User: The target is a bacterial nuclear transport factor 2 family protein.

Target sequence: MDDREQKLATLRAILEGFNAHDVDAILRHFSRDCVFESPRGPEPCGRRFEGIEEVHRGLSARFETIPDVRYDSHGDFVDGDRAVSEWTIRGTTTDGAAIEVRGCDIWTFAPDGRVAVKNSFWKIRDE

Starting minibinder: QPPALDEILAFLREDEPDLYEQLRDAYRQFFRYLKIPDFKDPERRAAIEALREAVRRLRERLRERGLELTAEDVVALARYFKEHHQ

Structure prediction before any mutation:
């Protein structure tokens, strides 16, 4: 399997992990010194989580805040060590509010094929 | 456990026992019906609407006391009722 095909397979496995709400399965594909930048937060980048332990907490928060969250893929593409996943995120927050919004991740892969950066974005959906 | 959760639970038990029961019942149904994948299923939608109303009432009653329910408070409350659904 060539390098691009392996990265695409990794991204599909990660999406399956998100839809299974299995943070350990997701993080199996991540570098120890990985970075996650969430789509919302107090900083221009959203919120930055650095290293496996912080990223575990950041990804786990998704499943706590939207307990029924599901991602429907609109496809992935890879170019070198960079990649993009597009999807729709759906679910219900713990106060009963509906979530349905298009978003994407911009990925950076480490030389060993693990994820170095997960940089998430959501469309802004007005009330 | 953040102090805000303990304060909210104390308020509910002491001053709003009917609302406490409403929230407990709403979260019980919320977590029960979340397993239904159809977001338009009528029972799932009814459970979600009941939860929205219970949380709206809590937010209103806290505001009458000058308190604002945060998103973190709601997550903690949801976790509490998920673990204590009796």

Model: All the structures and binding effects discussed here are computed, and none is measured.

User: Does swapping the binder's Val75 to Thr cost us anything in binding?

Model: No, predicted binding holds about level. Val75, in the binder's fourth helix, rests against target Glu64 and Thr65. Threonine has a similar shape, keeps both contacts and adds a hydrogen bond to target Thr94. That brings no clear gain here, so the starting design remains the running best.

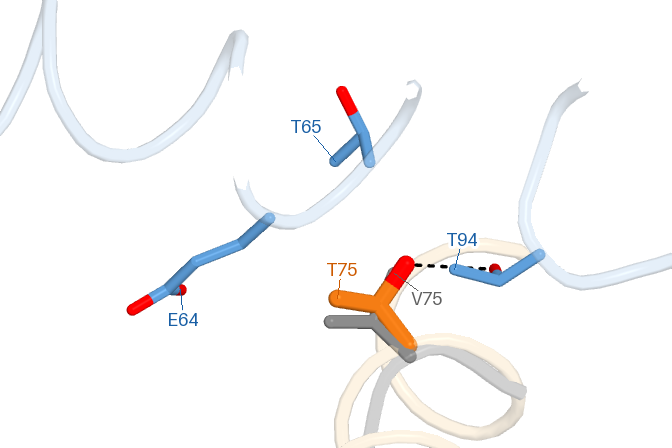
Val75 to Thr near target Glu64, Thr65 and Thr94, with the old side chain gray, the new one orange and target residues blue. These views use one predicted model apiece and draw its polar contacts as dashes; the discussion ignores those that don't recur across predictions.

User: Is a mutant with Phe30 to Val, Phe39 to Met and Arg79 to Lys likely to hurt the interaction?

Model: Yes, it is predicted to hurt badly, leaving no reliable bound arrangement. In the running best, Phe30 in the second helix covers target Thr92 and Thr94, Phe39 in a loop meets target Arg90 and Gly91, and Arg79 in the fourth helix forms a salt bridge with target Glu64. Losing two rings and shortening the charged side chain could each matter, and their effects can't be separated.

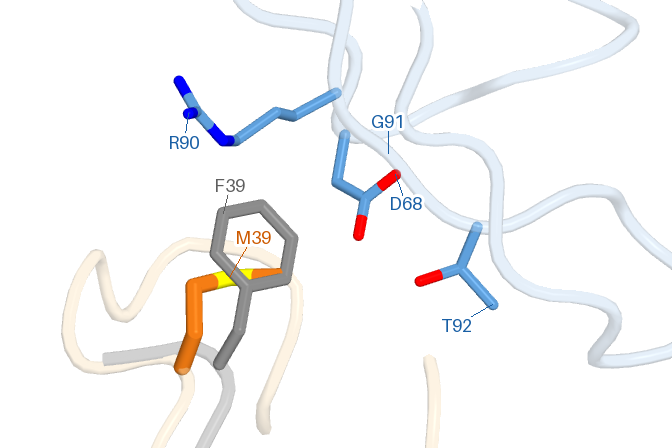
Phe39 to Met, laid onto the earlier pose, near target Asp68, Arg90, Gly91 and Thr92.

User: Would you keep or drop a mutant with Val74 to Ala and Val75 to Ile?

Model: Drop it; modelled binding suffers greatly. Ala74 still meets target Thr94 and Asp95, as valine does. Ile75 keeps target Thr65 and gains a backbone hydrogen bond to Thr94, but loses Glu64. Elsewhere, some contacts form while binder Ile48 leaves target Gly96 and binder Leu51 leaves Asp95. Shrinking one neighbor and enlarging the other may shift how the binder sits.

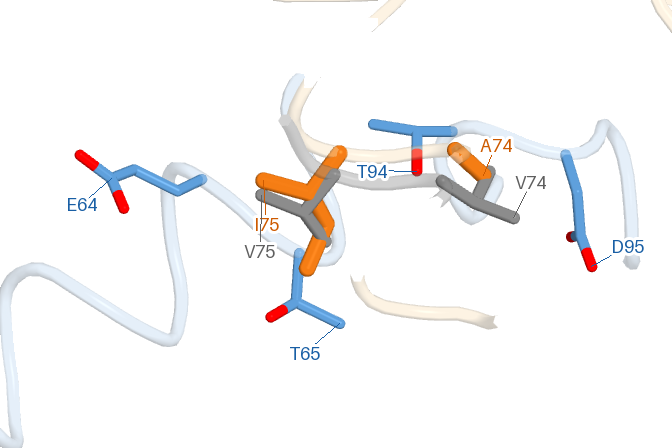
Val74 to Ala and Val75 to Ile beside target Glu64, Thr65, Thr94 and Asp95.

User: Does Ile48 to Phe weaken binding?

Model: Yes, it does in the prediction. Ile48, in the third helix, touches target Thr92 and Gly96, whereas phenylalanine reaches only Thr92. Binder Arg52 picks up target Ala97, but binder Phe31 loses Pro67 and binder Val75 loses Glu64. The ring probably fits this spot less snugly and nudges the other helices, so the swap is dropped.

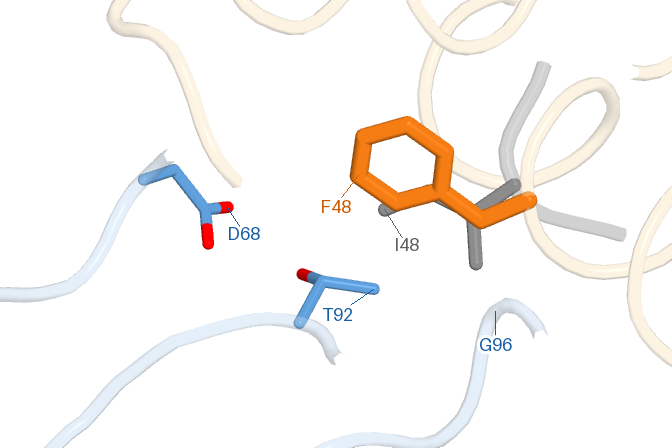
Ile48 to Phe near target Asp68, Thr92 and Gly96.

User: Suppose Arg44 to Glu and Arg79 to Lys are both present. Does the design become a poorer binder?

Model: Yes, a far poorer one is predicted, with no dependable placement on the target. Binder Arg44, in the third helix, pairs with target Asp68, and Arg79 pairs with target Glu64. Glutamate would face Asp68 with a like charge, a plausible source of trouble, though the lysine may also contribute. Both arginines stay.

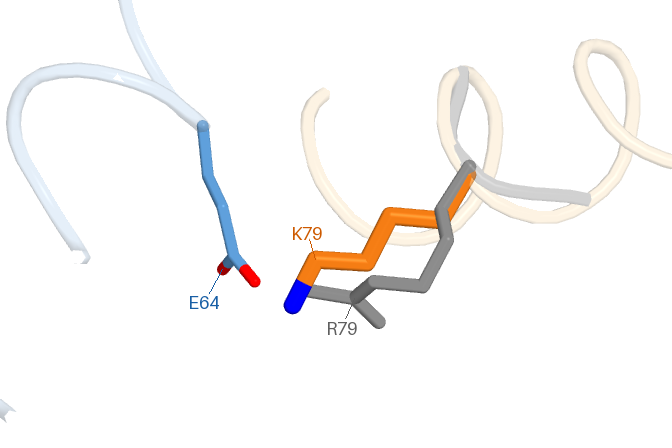
Arg79 to Lys, laid onto the earlier pose, opposite target Glu64.

User: Do Leu34 to Glu, Phe39 to Gly and Arg52 to His make the binder stick better?

Model: No, predicted binding is much worse, and the complex becomes uncertain. Binder Leu34, in the second helix, lies against target Pro67 and Asp68, so glutamate would again bring two acids together. The mutant also removes the Phe39 side chain and shortens Arg52, which leans on target Gly96 from the third helix. No single swap can take the blame.

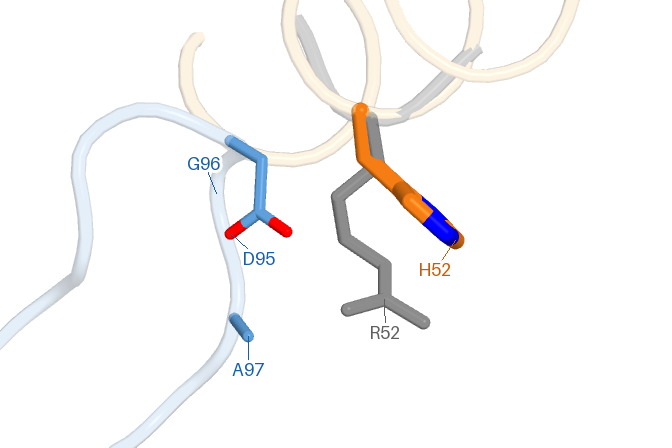
Arg52 to His, laid onto the earlier pose, near target Asp95, Gly96 and Ala97.

User: Do Leu51 to Val and Val75 to Thr together cost us any binding?

Model: No, the pair gains predicted binding and becomes the running best. In the third helix, Val51 keeps leucine's contact with target Asp95. Thr75 retains target Glu64 and Thr65 and now both touches Thr94 and hydrogen bonds to it. Since Thr75 alone makes little difference, Val51 appears to matter, at least in this pairing. Its shorter side chain may let the target's loop settle closer.

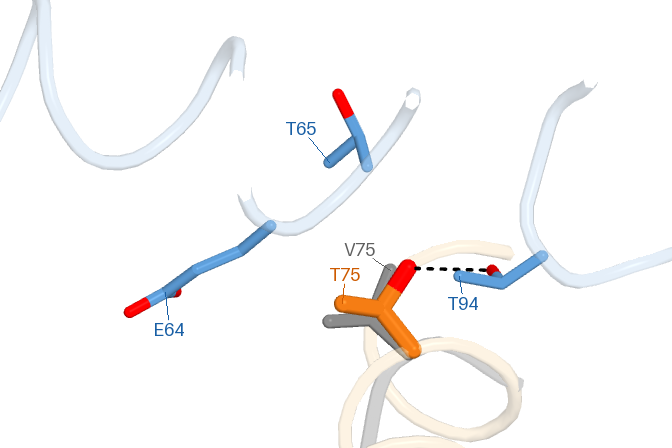
Val75 to Thr beside target Glu64, Thr65 and Thr94.

User: Are Phe30 to Met and Arg52 to Gln likely to hurt the interaction?

Model: Yes, severely, according to the prediction, which finds no convincing way to seat the binder. Methionine is hydrophobic but lacks the flat face that Phe30 lays over target Thr92 and Thr94. Glutamine has less reach than the arginine beside target Gly96, and no charge. Either loss could be responsible, and neither swap is kept.

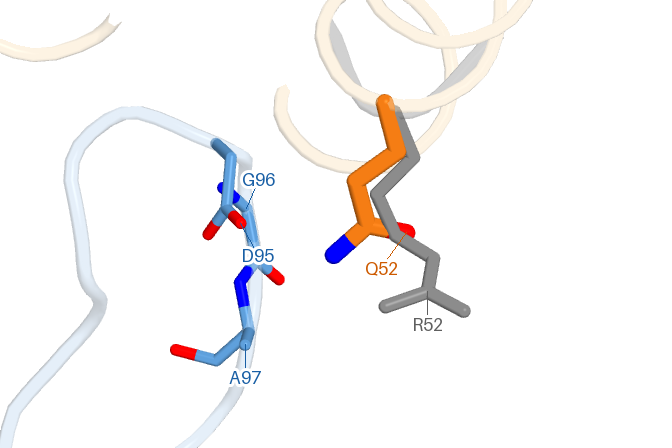
Arg52 to Gln, laid onto the earlier pose, beside target Asp95, Gly96 and Ala97.

User: Would you keep or drop Leu34 to Thr, Arg44 to Ala and Arg52 to Tyr as a set?

Model: Drop it; computed binding falls sharply and the binder's position is unresolved. In the running best, Leu34 touches target Asp68 and Arg44 forms a salt bridge with it. Threonine and alanine would withdraw much of that support, while tyrosine puts a rigid ring near target Gly96. Their individual shares are unknown.

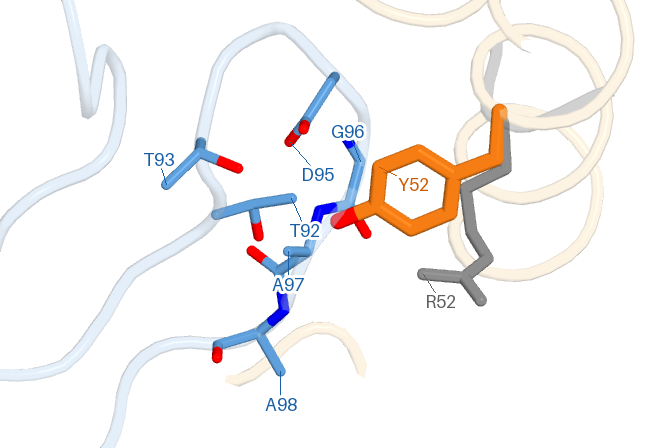
Arg52 to Tyr, laid onto the earlier pose, near target Thr92, Asp95, Gly96 and Ala97.

User: Do Phe39 to Glu and Ala78 to Lys weaken binding?

Model: Yes, greatly in the model, which yields no trustworthy complex. Phe39 now only grazes target Asp68, Arg90 and Gly91, whereas Ala78, in the fourth helix, sits directly against target Thr94. A long, charged lysine may not fit there, although the new acid near Asp68 could also hurt. The running best stands.

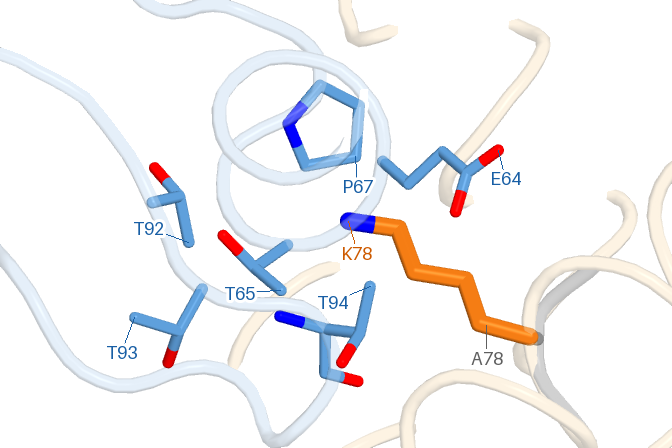
Ala78 to Lys, laid onto the earlier pose, among target Glu64, Thr65, Pro67 and Thr94.

User: Suppose only Phe30 to Arg is present. Is that a poorer binder?

Model: Yes, it is expected to be far poorer, and no well-defined binding mode remains. This time the effect belongs to one position. The binder's ring covers target Thr92 and Thr94, whose methyl groups offer a small nonpolar surface. A flexible, charged arginine probably covers it poorly and is costly to bury, so Phe30 stays.

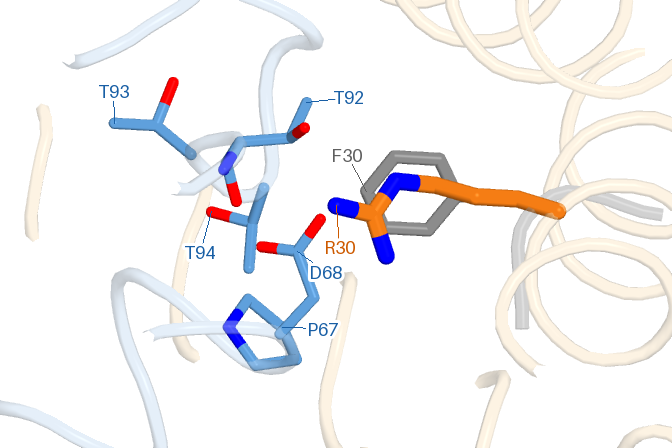
Phe30 to Arg, laid onto the earlier pose, near target Pro67, Asp68, Thr92 and Thr94.

User: Does Phe39 to Gln make the binder stick better?

Model: Yes, it improves predicted binding, and this mutant becomes the running best. The phenylalanine only skims target Asp68, Arg90 and Gly91, and glutamine makes no lasting target contact, so the contacts don't explain the gain. A neutral polar residue may simply suit this loop. The earlier mutants that changed Phe39 all carried other swaps, which may account for their losses.

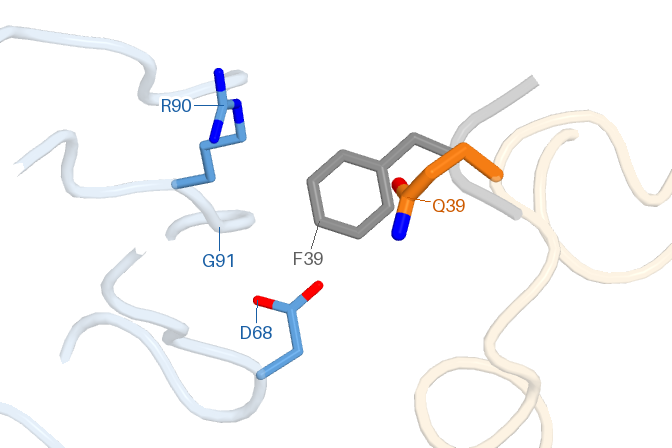
Phe39 to Gln near target Asp68, Arg90 and Gly91.

User: Do Val55 to Lys and Val74 to His cost us anything?

Model: Yes, a great deal of predicted binding is lost. Both binder valines nestle against target Asp95, and Val74 also meets Thr94. Lys55 and binder Arg59 form salt bridges with Asp95, and binder Tyr27 comes to rest on Thr94. However, His74 hardly reaches Thr94 or Asp95, and Thr75 loses its hydrogen bond. The added charge pairs apparently can't make up for a disturbed fit around this loop.

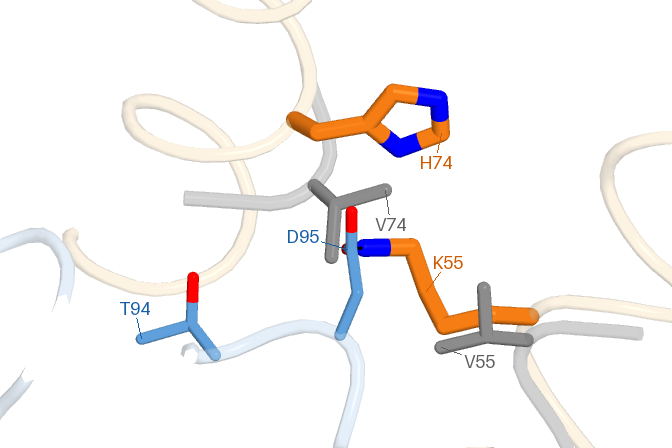
Val55 to Lys and Val74 to His around target Thr94 and Asp95.

User: Are Phe30 to Ala and Arg44 to Leu likely to hurt the interaction?

Model: Yes, the predicted damage is large, and the binder finds no clear seat. Alanine would leave target Thr92 and Thr94 without the ring that covers them, and leucine cannot form a salt bridge with target Asp68. The Phe30 swap might be enough by itself, so this says little about Arg44 alone.

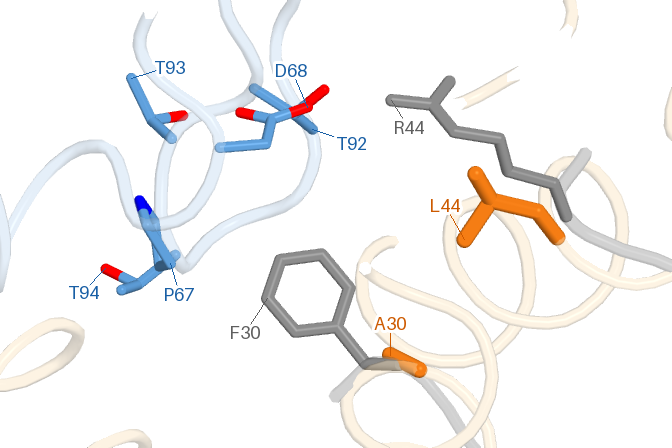
Phe30 to Ala and Arg44 to Leu, laid onto the earlier pose, near target Pro67, Asp68, Thr92 and Thr94.

User: Would you keep or drop Phe30 to Ser?

Model: Drop it; modelled binding suffers heavily, with no credible docked structure. Serine is small and polar and would leave a gap over target Thr92 and Thr94. Since the long arginine also does badly alone, the position seems to need more than length or hydrogen bonding. A broad hydrophobic ring is the likeliest requirement.

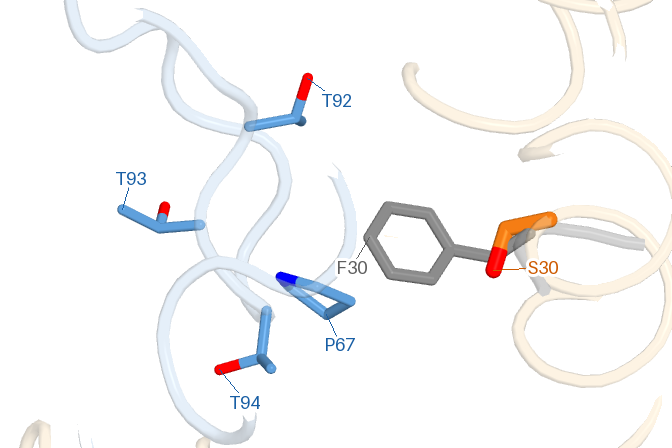
Phe30 to Ser, laid onto the earlier pose, near target Pro67, Thr92, Thr93 and Thr94.

User: Do Phe31 to Leu, Val51 to Leu and Val74 to Ala weaken binding?

Model: Yes, by a wide margin in the prediction. Leu31, in the second helix, keeps target Pro67, and Ala74 keeps target Thr94 and Asp95, but the restored Leu51 meets Gly96 instead of Asp95. Binder Ile48 loses Gly96, Phe30 slides from Thr94 toward Pro67 and Asp68, and Arg59 gains a salt bridge with Asp95. This suggests a less favorable seating, with no one swap isolated as the cause.

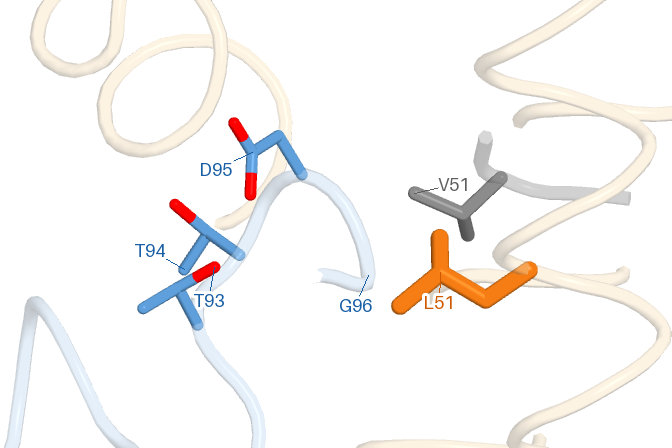
Val51 to Leu beside target Thr93, Thr94, Asp95 and Gly96.

User: Suppose Tyr27 to Leu and Leu34 to Gln are present. Does the design become a poorer binder?

Model: Yes, a much poorer one by prediction, with its placement left in doubt. Tyr27, in the second helix, hydrogen bonds to the backbone of target Thr94, which leucine's side chain cannot do. Glutamine also makes the surface facing target Pro67 and Asp68 more polar. Either could contribute, and both are dropped.

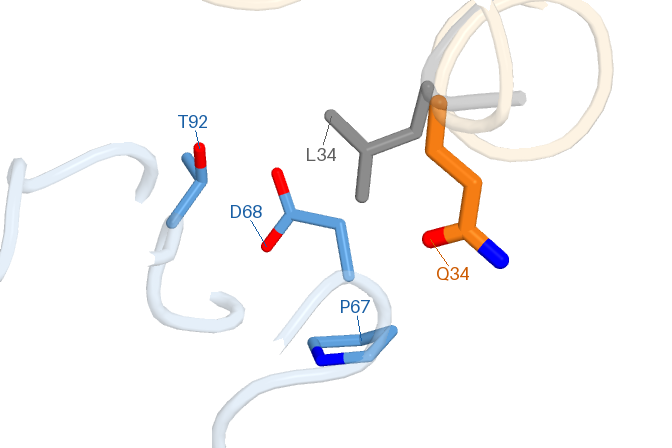
Leu34 to Gln, laid onto the earlier pose, near target Pro67, Asp68 and Thr92.

User: Do Phe31 to Tyr, Leu34 to Ile and Asp41 to Asn make the binder stick better?

Model: Yes, predicted binding improves, and all three enter the running best. Tyr31 keeps an aromatic ring on target Pro67. Ile34 stays hydrophobic and holds target Asp68 while trading Pro67 for Thr92, and binder Phe30 makes the opposite trade. Loop residue 41 has no persistent target contact before or after, though losing its negative charge may suit this acidic surface. The credit belongs to the set.

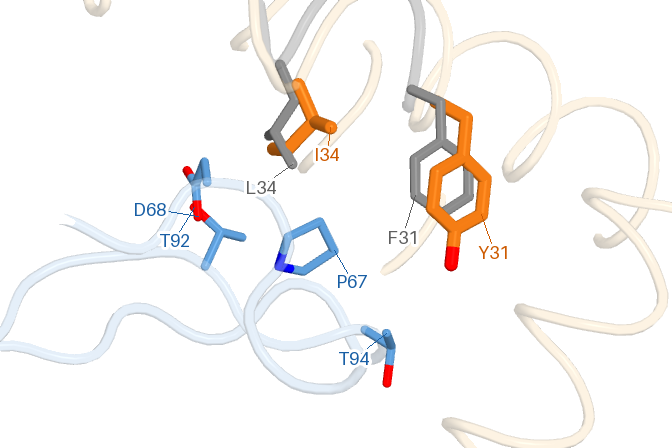
Phe31 to Tyr and Leu34 to Ile near target Pro67, Asp68, Thr92 and Thr94.

User: Does Tyr27 to Phe cost us anything in binding?

Model: Yes, some predicted binding is plainly lost. The swap removes only the hydroxyl, and with it the hydrogen bond to the backbone of target Thr94. The remaining ring just brushes that residue. The hydroxyl therefore seems to supply much of this position's value, and Tyr27 stays.

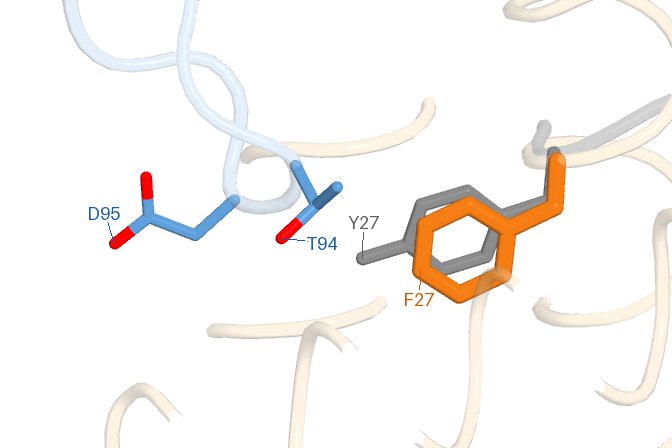
Tyr27 to Phe beside target Thr94 and Asp95.

User: Which design is best overall?

Model: It carries Phe31 to Tyr, Leu34 to Ile, Phe39 to Gln, Asp41 to Asn, Leu51 to Val and Val75 to Thr. It is predicted to bind far better than the start, with a confidently modelled interface.

Final sequence: QPPALDEILAFLREDEPDLYEQLRDAYRQFYRYIKIPDQKNPERRAAIEAVREAVRRLRERLRERGLELTAEDVTALARYFKEHHQ

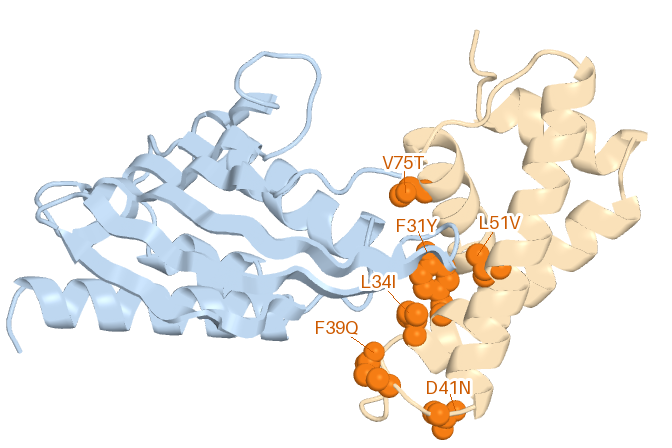
The whole final complex, with the target pale blue, the binder pale orange and side chains that differ from the start as orange spheres.

User: What does this target want from a binder?

Model: The predictions favor a close fit around the target's Thr94 and Asp95 loop. Binder Tyr27 and Thr75 supply hydrogen bonds to Thr94, while compact Val51, Val55, Val74 and Ala78 line the loop. Phe30 provides a ring over target Pro67 and Thr94, Tyr31 another on Pro67, and branched Ile34 and Ile48 meet Thr92. Binder Arg44 and Arg79 pair with target Asp68 and Glu64, and Arg52 rests on Gly96. Loop position 39 does well with glutamine and needs no target contact.

The clearest things to avoid are a small polar or charged residue at binder position 30, a bulky ring at 48 and losing the hydroxyl at 27. Evidence from combined swaps is less certain, but it argues against crowding the target's loop, shrinking Val74, replacing the interface arginines or placing acids opposite target Asp68. In these predictions, an extra salt bridge does not rescue a poor fit.